User: The target is large ribosomal subunit protein uL22, from unclassified Candidatus Sumerlaeota.

Target sequence: MVSRATARFQPVAPRKMRYVADLIRGMTVAEAQTALSLLHRPSAVPIIKRLLGSAAANSQRADSDDLVVGRIWVGGGPTLKRWRARALGRGVTIRKRSSHITIELTGPLGGSEEA

Starting antibody Fv, numbered sequentially along each chain: VH: DVQLQESGPSLVKPSQTLSLTCSVTGDSIGFRYWSWIRKFPGNRLEYMGYVYDEIFEVYNPSLKSRISITRDTSKNQYYLDLNSVTTEDTATYYCANIRQGYWGQGTLVTVSA VL: DIVLTQSPATLSVTPGNSVSLSCRASQSISYSLHWYQQKSHESPRLLIKAVSTLASGIPSRFSGSGSGTDFTLSINSVETEDFGMYFCQQSSGLIKTFGGGTKLEIK

This is the structural model for those sequences.
């Protein structure tokens, strides 16, 4: 592992995040950034694009675009339950799912475990 | 043991659509990179493109809008359609997952009047 | 497009001798270079991934080196089963490209 970045409490359901994570697993940083630019997933892509940039910057390497997305995984975050009072003891529960996502970059010689 | 097997016609007339099937055994085709590659006479290899799923596919610009790669997860198959073929499309066609190192046997398709 | 130029086009060798095959990229592809072997009437077989990592089941007489634009496949003590075509392939972009190939033949 060369570098890691984690984004917690992202306001996107884990399934939506996992779709994008699975797509870029095994790509180089450069390849993944290109794929993310082509992908129409407006809730997950901006989060993962920023996170990938952070992981690359955390490596402190000039050649960070050649690093590989060696591991990427999504965990379910807390479900936020909000009670909003309205009139005379009535209210509604609002549920918002969140995700945690982690990217680990590996060196080019270590490559993806998949070809 | 992942195995890939091409099937389809060996002879296609110019202007027709070349349609091939790749049958995959030993692994599910879901959310993997399933590609078509062809080898011309003279040993030149061309990467034609791949399908990941119904909304993300990548095609070689040299094939413009002639190419479509699709999949059927219930049959564990993916397909190549190449429209408006000419004799320049005569080649051996391979289905492959090159990231994992899997290749089919290849099928020779001849385009001739 | 990233162009991969392989040399020589044909290499004749007596079994038991060692050889090196060259692949040059038109631009830097860092370590995103792979080597394939294709024997007559067979499909390509992955030999080496990411410049120097042997694929599963590949004999240790195969090795790879290089980075950036210049890459080498080496075969130590060529065996009769090694004759055939060898291709390099880049994965730096979403659209992959292959070199023109080197034919390894018996001298």
């Amino acid at each position: 592992m060369v570098s890691r970045a984690t984004a917690r409490f992202q306001p996107v359901a884990p399934r939506k995040m996992r779709y994008v994570a699975d797509l870029i697993r095994g790509m180089t940083v450069a390849e993944a950034q290109t794929a993310l630019s082509l992908l129409h997933r407006p809730s997950a892509v901006p989060i993962i694009k920023r996170l990938l940039g952070s992981a690359a910057a955390n490596s402190q390497r000039a050649d960070s675009d050649d690093l590989v997305v060696g591991r990427i995984w999504v965990g379910g975050g807390p479900t936020l339950k909000r009670w909003r009072a309205r009139a005379l003891g009535r209210g509604v529960t609002i549920r918002k799912r969140s995700s945690h996502i982690t990217i680990e970059l590996t060196g080019p010689l270590g490559g993806s475990e998949e070809a | 043991d992942v195995q890939l097997q091409e099937s389809g016609p060996s002879l296609v007339k110019p202007s027709q659509t070349l349609s091939l099937t790749c049958s995959v055994t030993g692994d599910s085709i879901g959310f993997r990179y399933w590609s078509w590659i062809r080898k011309f006479p003279g040993n030149r290899l061309e990467y034609m493109g791949y399908v990941y799923d119904e909304i993300f596919e990548v095609y070689n610009p040299s094939l413009k809008s002639r190419i479509s790669i699709t999949r059927d997860t219930s049959k564990n198959q993916y397909y190549l359609d190449l429209n408006s073929v000419t004799t320049e499309d005569t080649a051996t066609y391979y289905c492959a997952n090159i990231r994992q190192g899997y290749w089919g046997q290849g099928t020779l398709v001849t385009v001739s009047a | 497009d990233i162009v991969l130029t392989q040399s020589p086009a044909t290499l004749s060798v007596t079994p038991g001798n060692s050889v090196s095959l060259s692949c040059r990229a038109s631009q830097s592809i860092s370590y995103s270079l792979h080597w394939y072997q294709q024997k007559s009437h067979e499909s390509p077989r992955l030999l080496i991934k990411a410049v120097s990592t042997l694929a599963s089941g590949i004999p240790s007489r195969f090795s790879g080196s290089g980075s950036g634009t210049d890459f080498t496949l080496s075969i130590n003590s060529v065996e009769t089963e090694d004759f055939g075509m060898y291709f390099c392939q880049q994965s730096s972009g979403l659209i992959k490209t292959f070199g023109g190939g080197t034919k390894l033949e018996i001298k």

Reply: Every structure and outcome here comes from a prediction model, with no binding measured.

User: Heavy-chain Arg99, in CDR-H3, forms a salt bridge with target Glu31 and touches Ala115. Is Arg99→Phe a neutral change for binding?

Reply: No, it's predicted to be detrimental, and the model cannot place the antibody with confidence. Phenylalanine has no charge to pair with Glu31, which may explain the loss. The starting design remains the template.

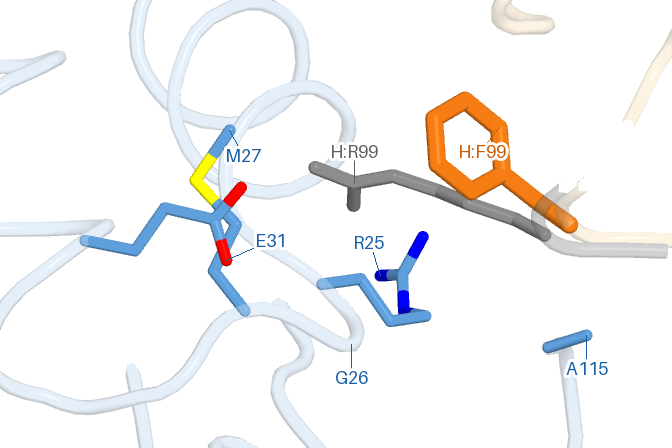
Heavy-chain Arg99→Phe near target Gly26, Glu31 and Ala115, with the old side chain gray, the new one orange and target residues blue. In every panel, a dashed line is a polar contact in that particular model; the text goes by what most predictions agree on, which may be fewer bonds.

User: Light-chain Tyr31 rests on target Pro108 and Leu109, while light-chain Ser92 grazes Thr28 and Glu31. Where does Tyr31→Arg + Ser92→Tyr stand against the template?

Reply: Ahead in predicted binding, so it becomes the template. Arg31 brushes target Asp66, and Tyr92 lies against Ala30. A positive charge near an acidic loop and a larger packing surface could both help.

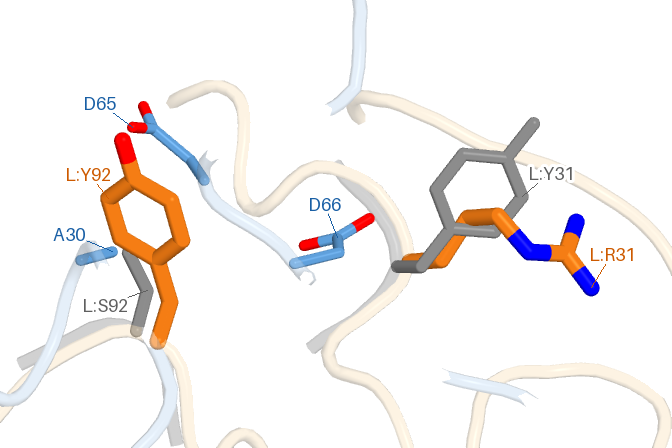
Light-chain Tyr31→Arg + Ser92→Tyr near target Ala30, Asp65 and Asp66.

User: Heavy-chain Tyr33 hydrogen-bonds to target Leu23's backbone and touches Met27, and heavy-chain Arg99 now lies against Glu113 and Glu114. Light-chain Tyr92 covers Ala30, and light-chain Lys96 pairs with Glu31. What's the verdict on heavy-chain Tyr33→Ile + Arg99→Leu with light-chain Tyr92→Val + Lys96→Asn?

Reply: Unfavourable, with far weaker predicted binding and no reliable pose. Two rings and two positive charges disappear together, so no single swap can be blamed.

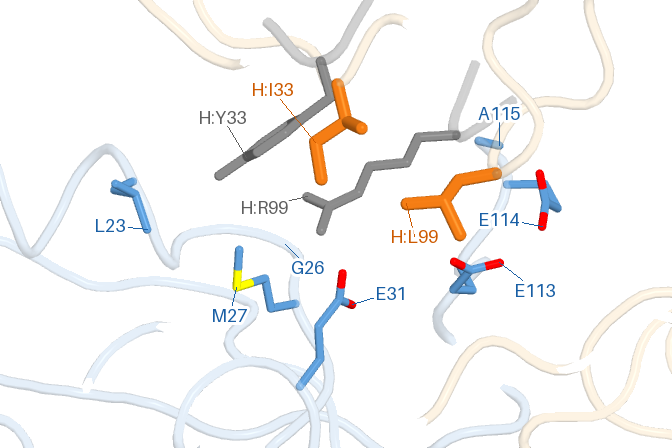
Heavy-chain Arg99→Leu + Tyr33→Ile near target Leu23, Met27, Glu31, Glu113 and Glu114.

User: Light-chain His34 and Gln89 only skim target Glu113 and Glu114. Is the His34→Lys + Gln89→Tyr version a better binder than the template?

Reply: No, it's predicted to be far poorer, and its placement is uncertain. Such faint contacts don't explain that. These positions usually lie where the antibody's two chains meet, so their pairing may suffer.

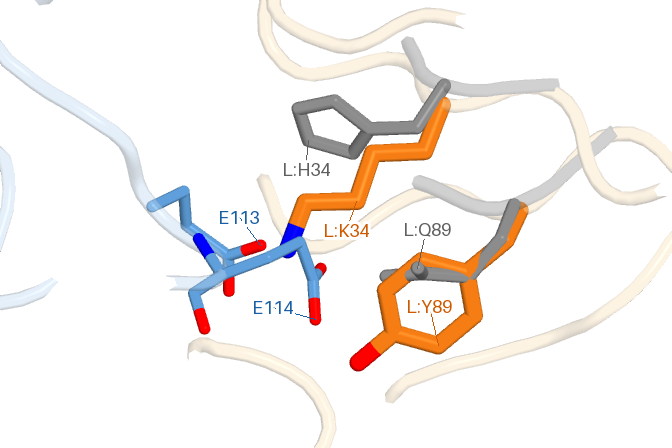
Light-chain His34→Lys + Gln89→Tyr near target Glu113 and Glu114.

User: Heavy-chain Tyr52, in CDR-H2, sits against target Leu23. Is Tyr52→Glu neutral when combined with light-chain Gln89→Glu, beside target Glu113 and Glu114?

Reply: No, it's predicted to be very detrimental, with no dependable pose. One new acid faces a hydrophobic residue and the other faces like charges, so either could be costly.

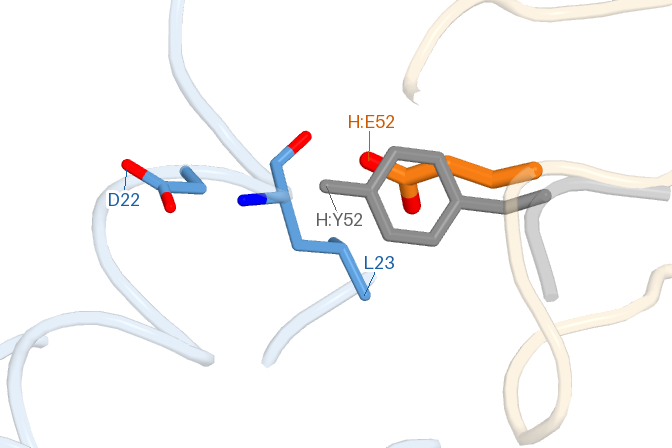
Heavy-chain Tyr52→Glu near target Asp22 and Leu23.

User: Heavy-chain Tyr33, in CDR-H1, has that bond to target Leu23's backbone and its contact with Met27. Where does Tyr33→His stand?

Reply: Ahead in predicted binding, and it is the new template. His33 nestles against Leu23 and Met27, though without the hydrogen bond. Light-chain Tyr92 gains packing and a hydrogen bond with target Asp65, while light-chain Ser30 loses its bond to Asp66. The smaller ring may let the antibody settle differently.

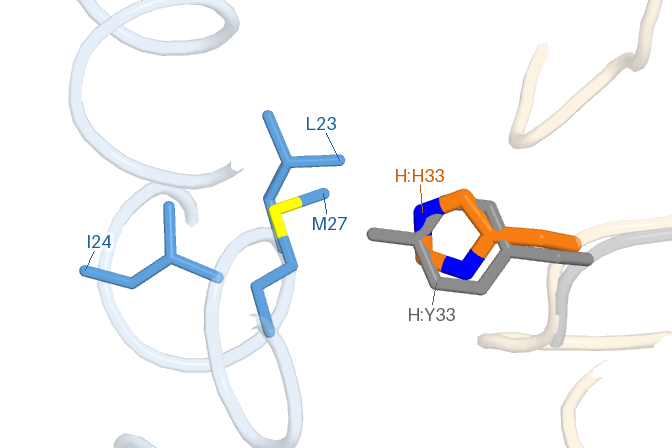
Heavy-chain Tyr33→His near target Leu23, Ile24 and Met27.

User: Light-chain Ser91, in CDR-L3, hardly reaches target Thr28 and Glu31. What's the verdict on Ser91→Tyr?

Reply: Favourable: predicted binding improves, and the swap joins the template. Tyr91 presses against Thr28, probably filling space that serine leaves empty.

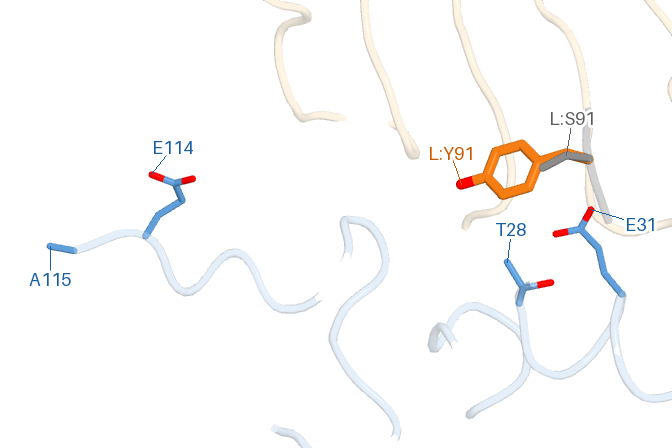
Light-chain Ser91→Tyr near target Thr28, Glu31, Glu114 and Ala115.

User: Heavy-chain Tyr52 touches target Leu23, while heavy-chain Glu57, Val58 and Gln100 have no stable target contacts. Does Tyr52→Phe + Glu57→Lys + Val58→Ile + Gln100→Asn make a better binder?

Reply: Yes, it's predicted to be better, and all four swaps carry forward. Phe52 spreads over target Tyr19, Asp22 and Leu23, Ile58 grazes Leu38, and the other two still make no lasting contact. Heavy-chain His33 gains a bond to Leu23's backbone, while heavy-chain Ile55 leaves Tyr19. A ring without a hydroxyl may suit this largely hydrophobic helix face, but its share of the gain is unknown.

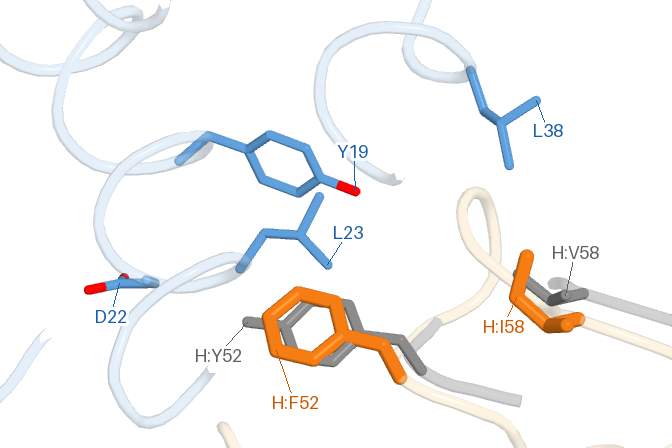
Heavy-chain Tyr52→Phe + Val58→Ile near target Tyr19, Asp22, Leu23 and Leu38.

User: Heavy-chain His33 holds target Leu23 and Met27, and heavy-chain Phe56 contacts Leu23, Ala35 and Leu39. Light-chain Ala50 skims Pro108, and light-chain Lys96 pairs with Glu31. Is heavy-chain His33→Val + Phe56→Trp with light-chain Ala50→Asn + Lys96→Asn neutral?

Reply: No, predicted binding falls sharply, and no trustworthy pose emerges. The swaps remove a hydrogen-bonding ring and a salt bridge, and tryptophan may crowd the target's helices. Their effects can't be separated.

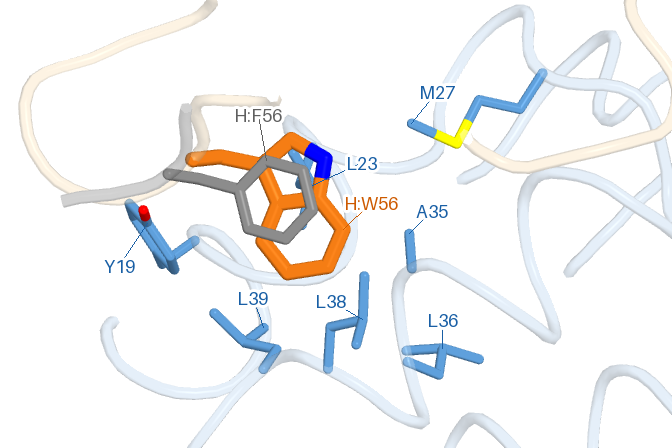
Heavy-chain Phe56→Trp near target Leu23, Ala35, Leu38 and Leu39.

User: Light-chain Tyr91 now covers target Thr28 and Leu109, and heavy-chain Phe56 sits among Leu23, Ala35 and Leu39. Where does heavy-chain Phe56→Tyr + light-chain Tyr91→Arg stand?

Reply: Far behind the template in predicted binding. Tyr56 keeps Leu23 and Leu39 but loses Ala35, and Arg91 only brushes Glu31. Light-chain Tyr92 also lets go of target Asp65, and light-chain Ser30 shifts its bond from Asp63 to Asp66. Both swaps add polarity where a ring was packing, which plausibly loosens the fit.

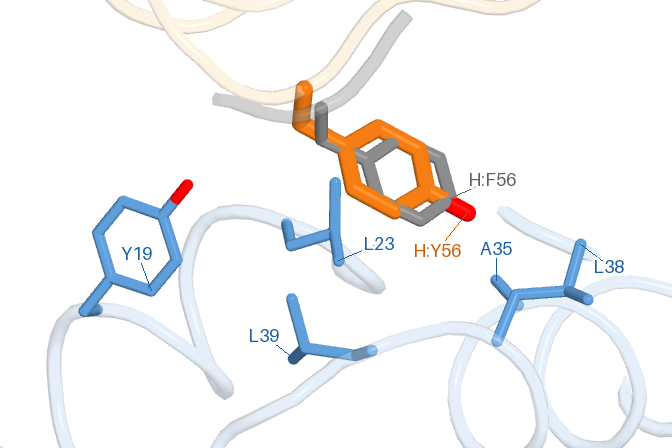
Heavy-chain Phe56→Tyr near target Leu23, Ala35 and Leu39.

User: Light-chain Tyr92 lies against target Ala30 and Asp65 and hydrogen-bonds to the latter. What's the verdict on Tyr92→Gln?

Reply: Unfavourable, with weaker predicted binding. Gln92 keeps Ala30 but loses Asp65. Tyrosine's long, rigid side chain seems better able to span both.

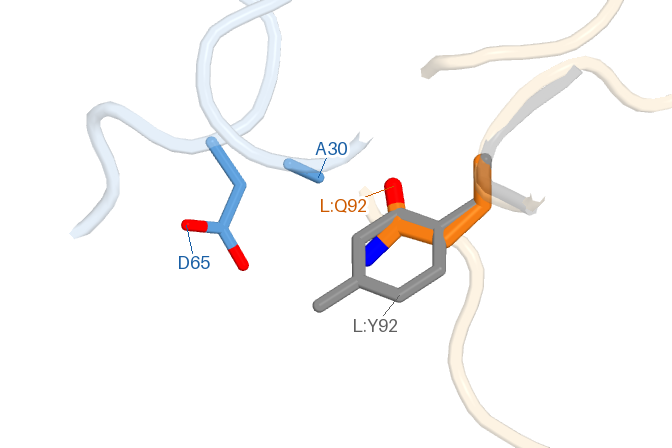
Light-chain Tyr92→Gln near target Ala30 and Asp65.

User: Heavy-chain Phe52 covers target Tyr19, Asp22 and Leu23. On the light chain, Ser32 grazes target Thr28 and Asp66, Ser56 has no regular contact, and Tyr92 spans Ala30 and Asp65. Is heavy-chain Phe52→Leu with light-chain Ser32→Asn + Ser56→Tyr + Tyr92→Thr a better binder?

Reply: No, it's predicted to be much poorer, and the model finds no convincing arrangement. Losing two interface rings is a likely cause, though the serine swaps may contribute.

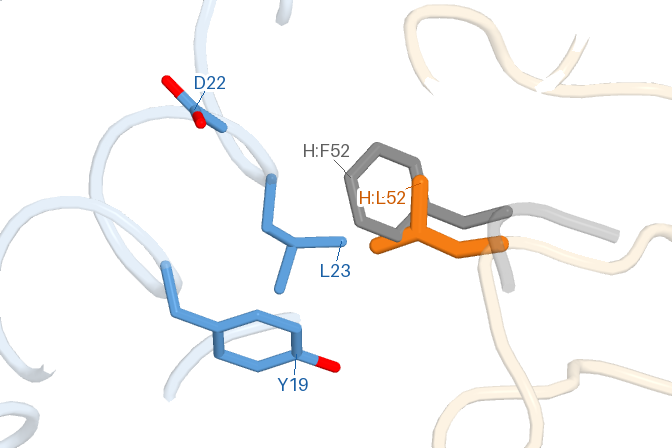
Heavy-chain Phe52→Leu near target Tyr19, Asp22 and Leu23.

User: Heavy-chain His33 bonds to target Leu23's backbone and rests on Met27. Is His33→Leu neutral?

Reply: No, it's predicted to be detrimental. Leu33 only skims Leu23, Met27 and Glu113, and its side chain cannot hydrogen-bond. Light-chain Tyr92 loses target Asp65, light-chain Ser30 trades Asp63 for Asp66, and light-chain Leu94 picks up Leu38. Position 33 appears to suit a compact, polar ring.

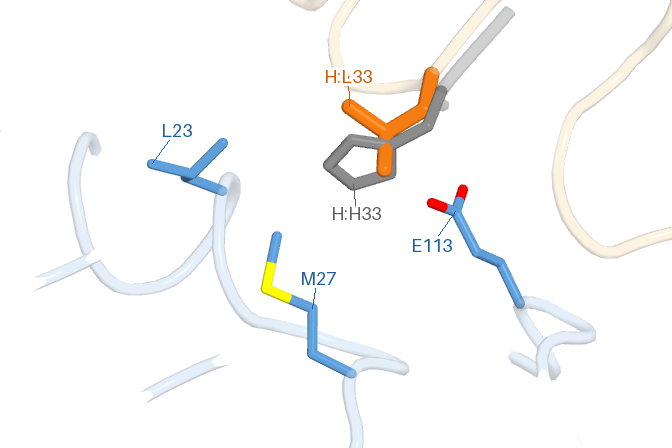
Heavy-chain His33→Leu near target Leu23, Met27 and Glu113.

User: Heavy-chain Asp53 touches and hydrogen-bonds to target Tyr19, and heavy-chain Phe56 contacts Leu23, Ala35 and Leu39. Where does Asp53→Glu + Phe56→Leu stand?

Reply: Behind the template in predicted binding. Glu53 makes no consistent contact, and Leu56 keeps only Leu23. Heavy-chain Ile55 gains Tyr19 and Leu39, but heavy-chain His33 loses Met27 and heavy-chain Phe52 loses Tyr19. Glutamate may be too long for the bond, and leucine too small for the patch.

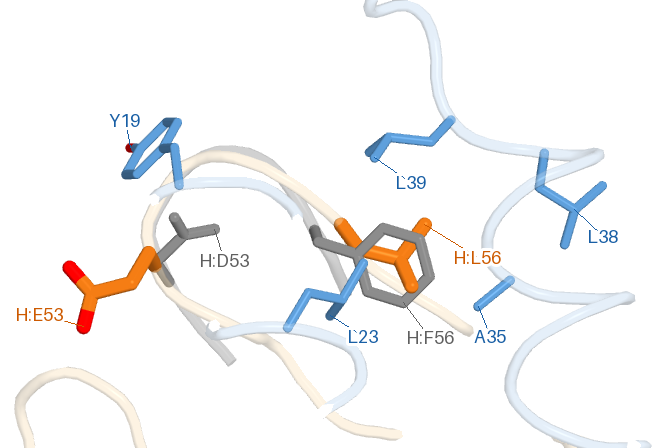
Heavy-chain Phe56→Leu + Asp53→Glu near target Tyr19, Leu23, Ala35 and Leu39.

User: Light-chain Leu94 lies along target Glu31, Thr34 and Ala35, and heavy-chain Phe56 also touches Ala35, plus Leu23 and Leu39. What's the verdict on heavy-chain Phe56→Val + light-chain Leu94→Phe?

Reply: Unfavourable, with far weaker predicted binding and an unresolved pose. Valine could leave a gap, phenylalanine could crowd the helix, or both.

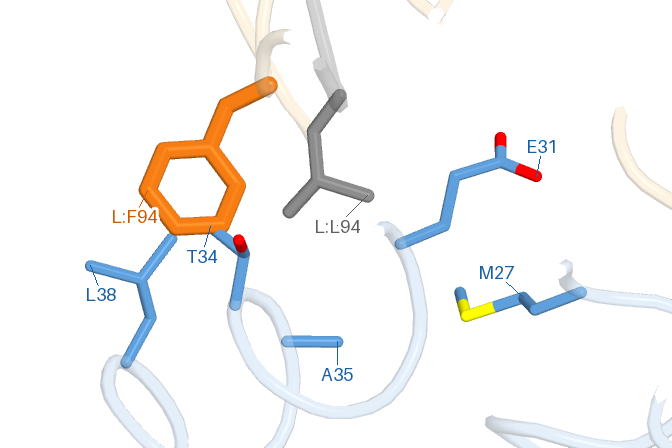
Light-chain Leu94→Phe near target Glu31, Thr34, Ala35 and Leu38.

User: Given light-chain Leu94's contacts with target Glu31, Thr34 and Ala35, does Leu94→Gly alone give a better binder?

Reply: No, it's predicted to be far poorer. Gly94 merely brushes Thr34. Heavy-chain Phe56 and Ile58 gain target Leu38, but light-chain Tyr92 stops packing against Asp65 and light-chain Ser30 moves from Asp63 to Asp66. Glycine removes the surface that meets the helix and may also loosen CDR-L3.

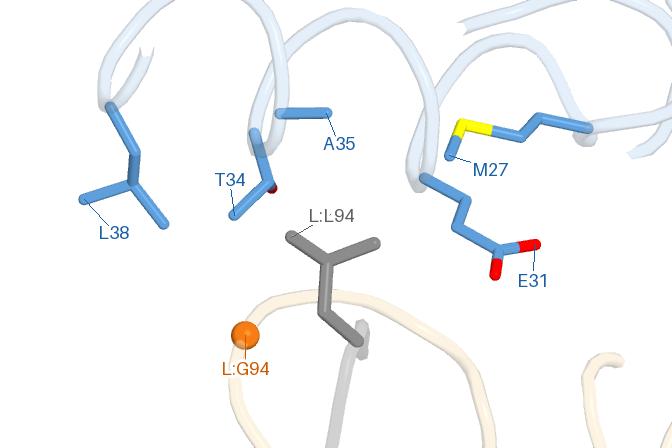
Light-chain Leu94→Gly near target Glu31, Thr34 and Ala35.

User: Which design is best overall, and what does this target want?

Reply: The current template, which is predicted to bind far better than the start and has a confidently modelled interface. It carries heavy-chain Tyr33→His + Tyr52→Phe + Glu57→Lys + Val58→Ile + Gln100→Asn and light-chain Tyr31→Arg + Ser91→Tyr + Ser92→Tyr.

Its sequence is: VH: DVQLQESGPSLVKPSQTLSLTCSVTGDSIGFRHWSWIRKFPGNRLEYMGYVFDEIFKIYNPSLKSRISITRDTSKNQYYLDLNSVTTEDTATYYCANIRNGYWGQGTLVTVSA VL: DIVLTQSPATLSVTPGNSVSLSCRASQSISRSLHWYQQKSHESPRLLIKAVSTLASGIPSRFSGSGSGTDFTLSINSVETEDFGMYFCQQYYGLIKTFGGGTKLEIK

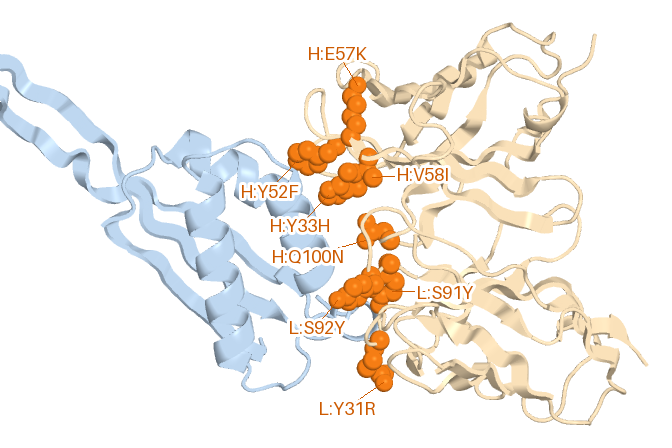
The whole final complex, with the target pale blue, the binder pale orange and side chains that differ from the start as orange spheres.

The predictions favour close-fitting rings on the target's helices. On the heavy chain, that means Phe52 over target Tyr19, Asp22 and Leu23, Phe56 among Leu23, Ala35 and Leu39, and His33 bonding to Leu23's backbone beside Met27. Heavy-chain Asp53 adds a short hydrogen-bonding side chain for Tyr19.

On the light chain, they favour a medium-sized hydrophobic Leu94 against target Thr34 and Ala35, Tyr91 over Thr28 and Leu109, and Tyr92 reaching from Ala30 to Asp65. Positive heavy-chain Arg99 and light-chain Lys96 both pair with target Glu31, while light-chain Ser30 and Arg31 meet Asp63 and Asp66.

They disfavour uncharged replacements for Glu31's partners, non-aromatic side chains in place of those rings, and stripping away light-chain Leu94's side chain. Resizing heavy-chain Phe56 or changing light-chain His34 and Gln89 also looks risky, though that evidence comes only from combined swaps.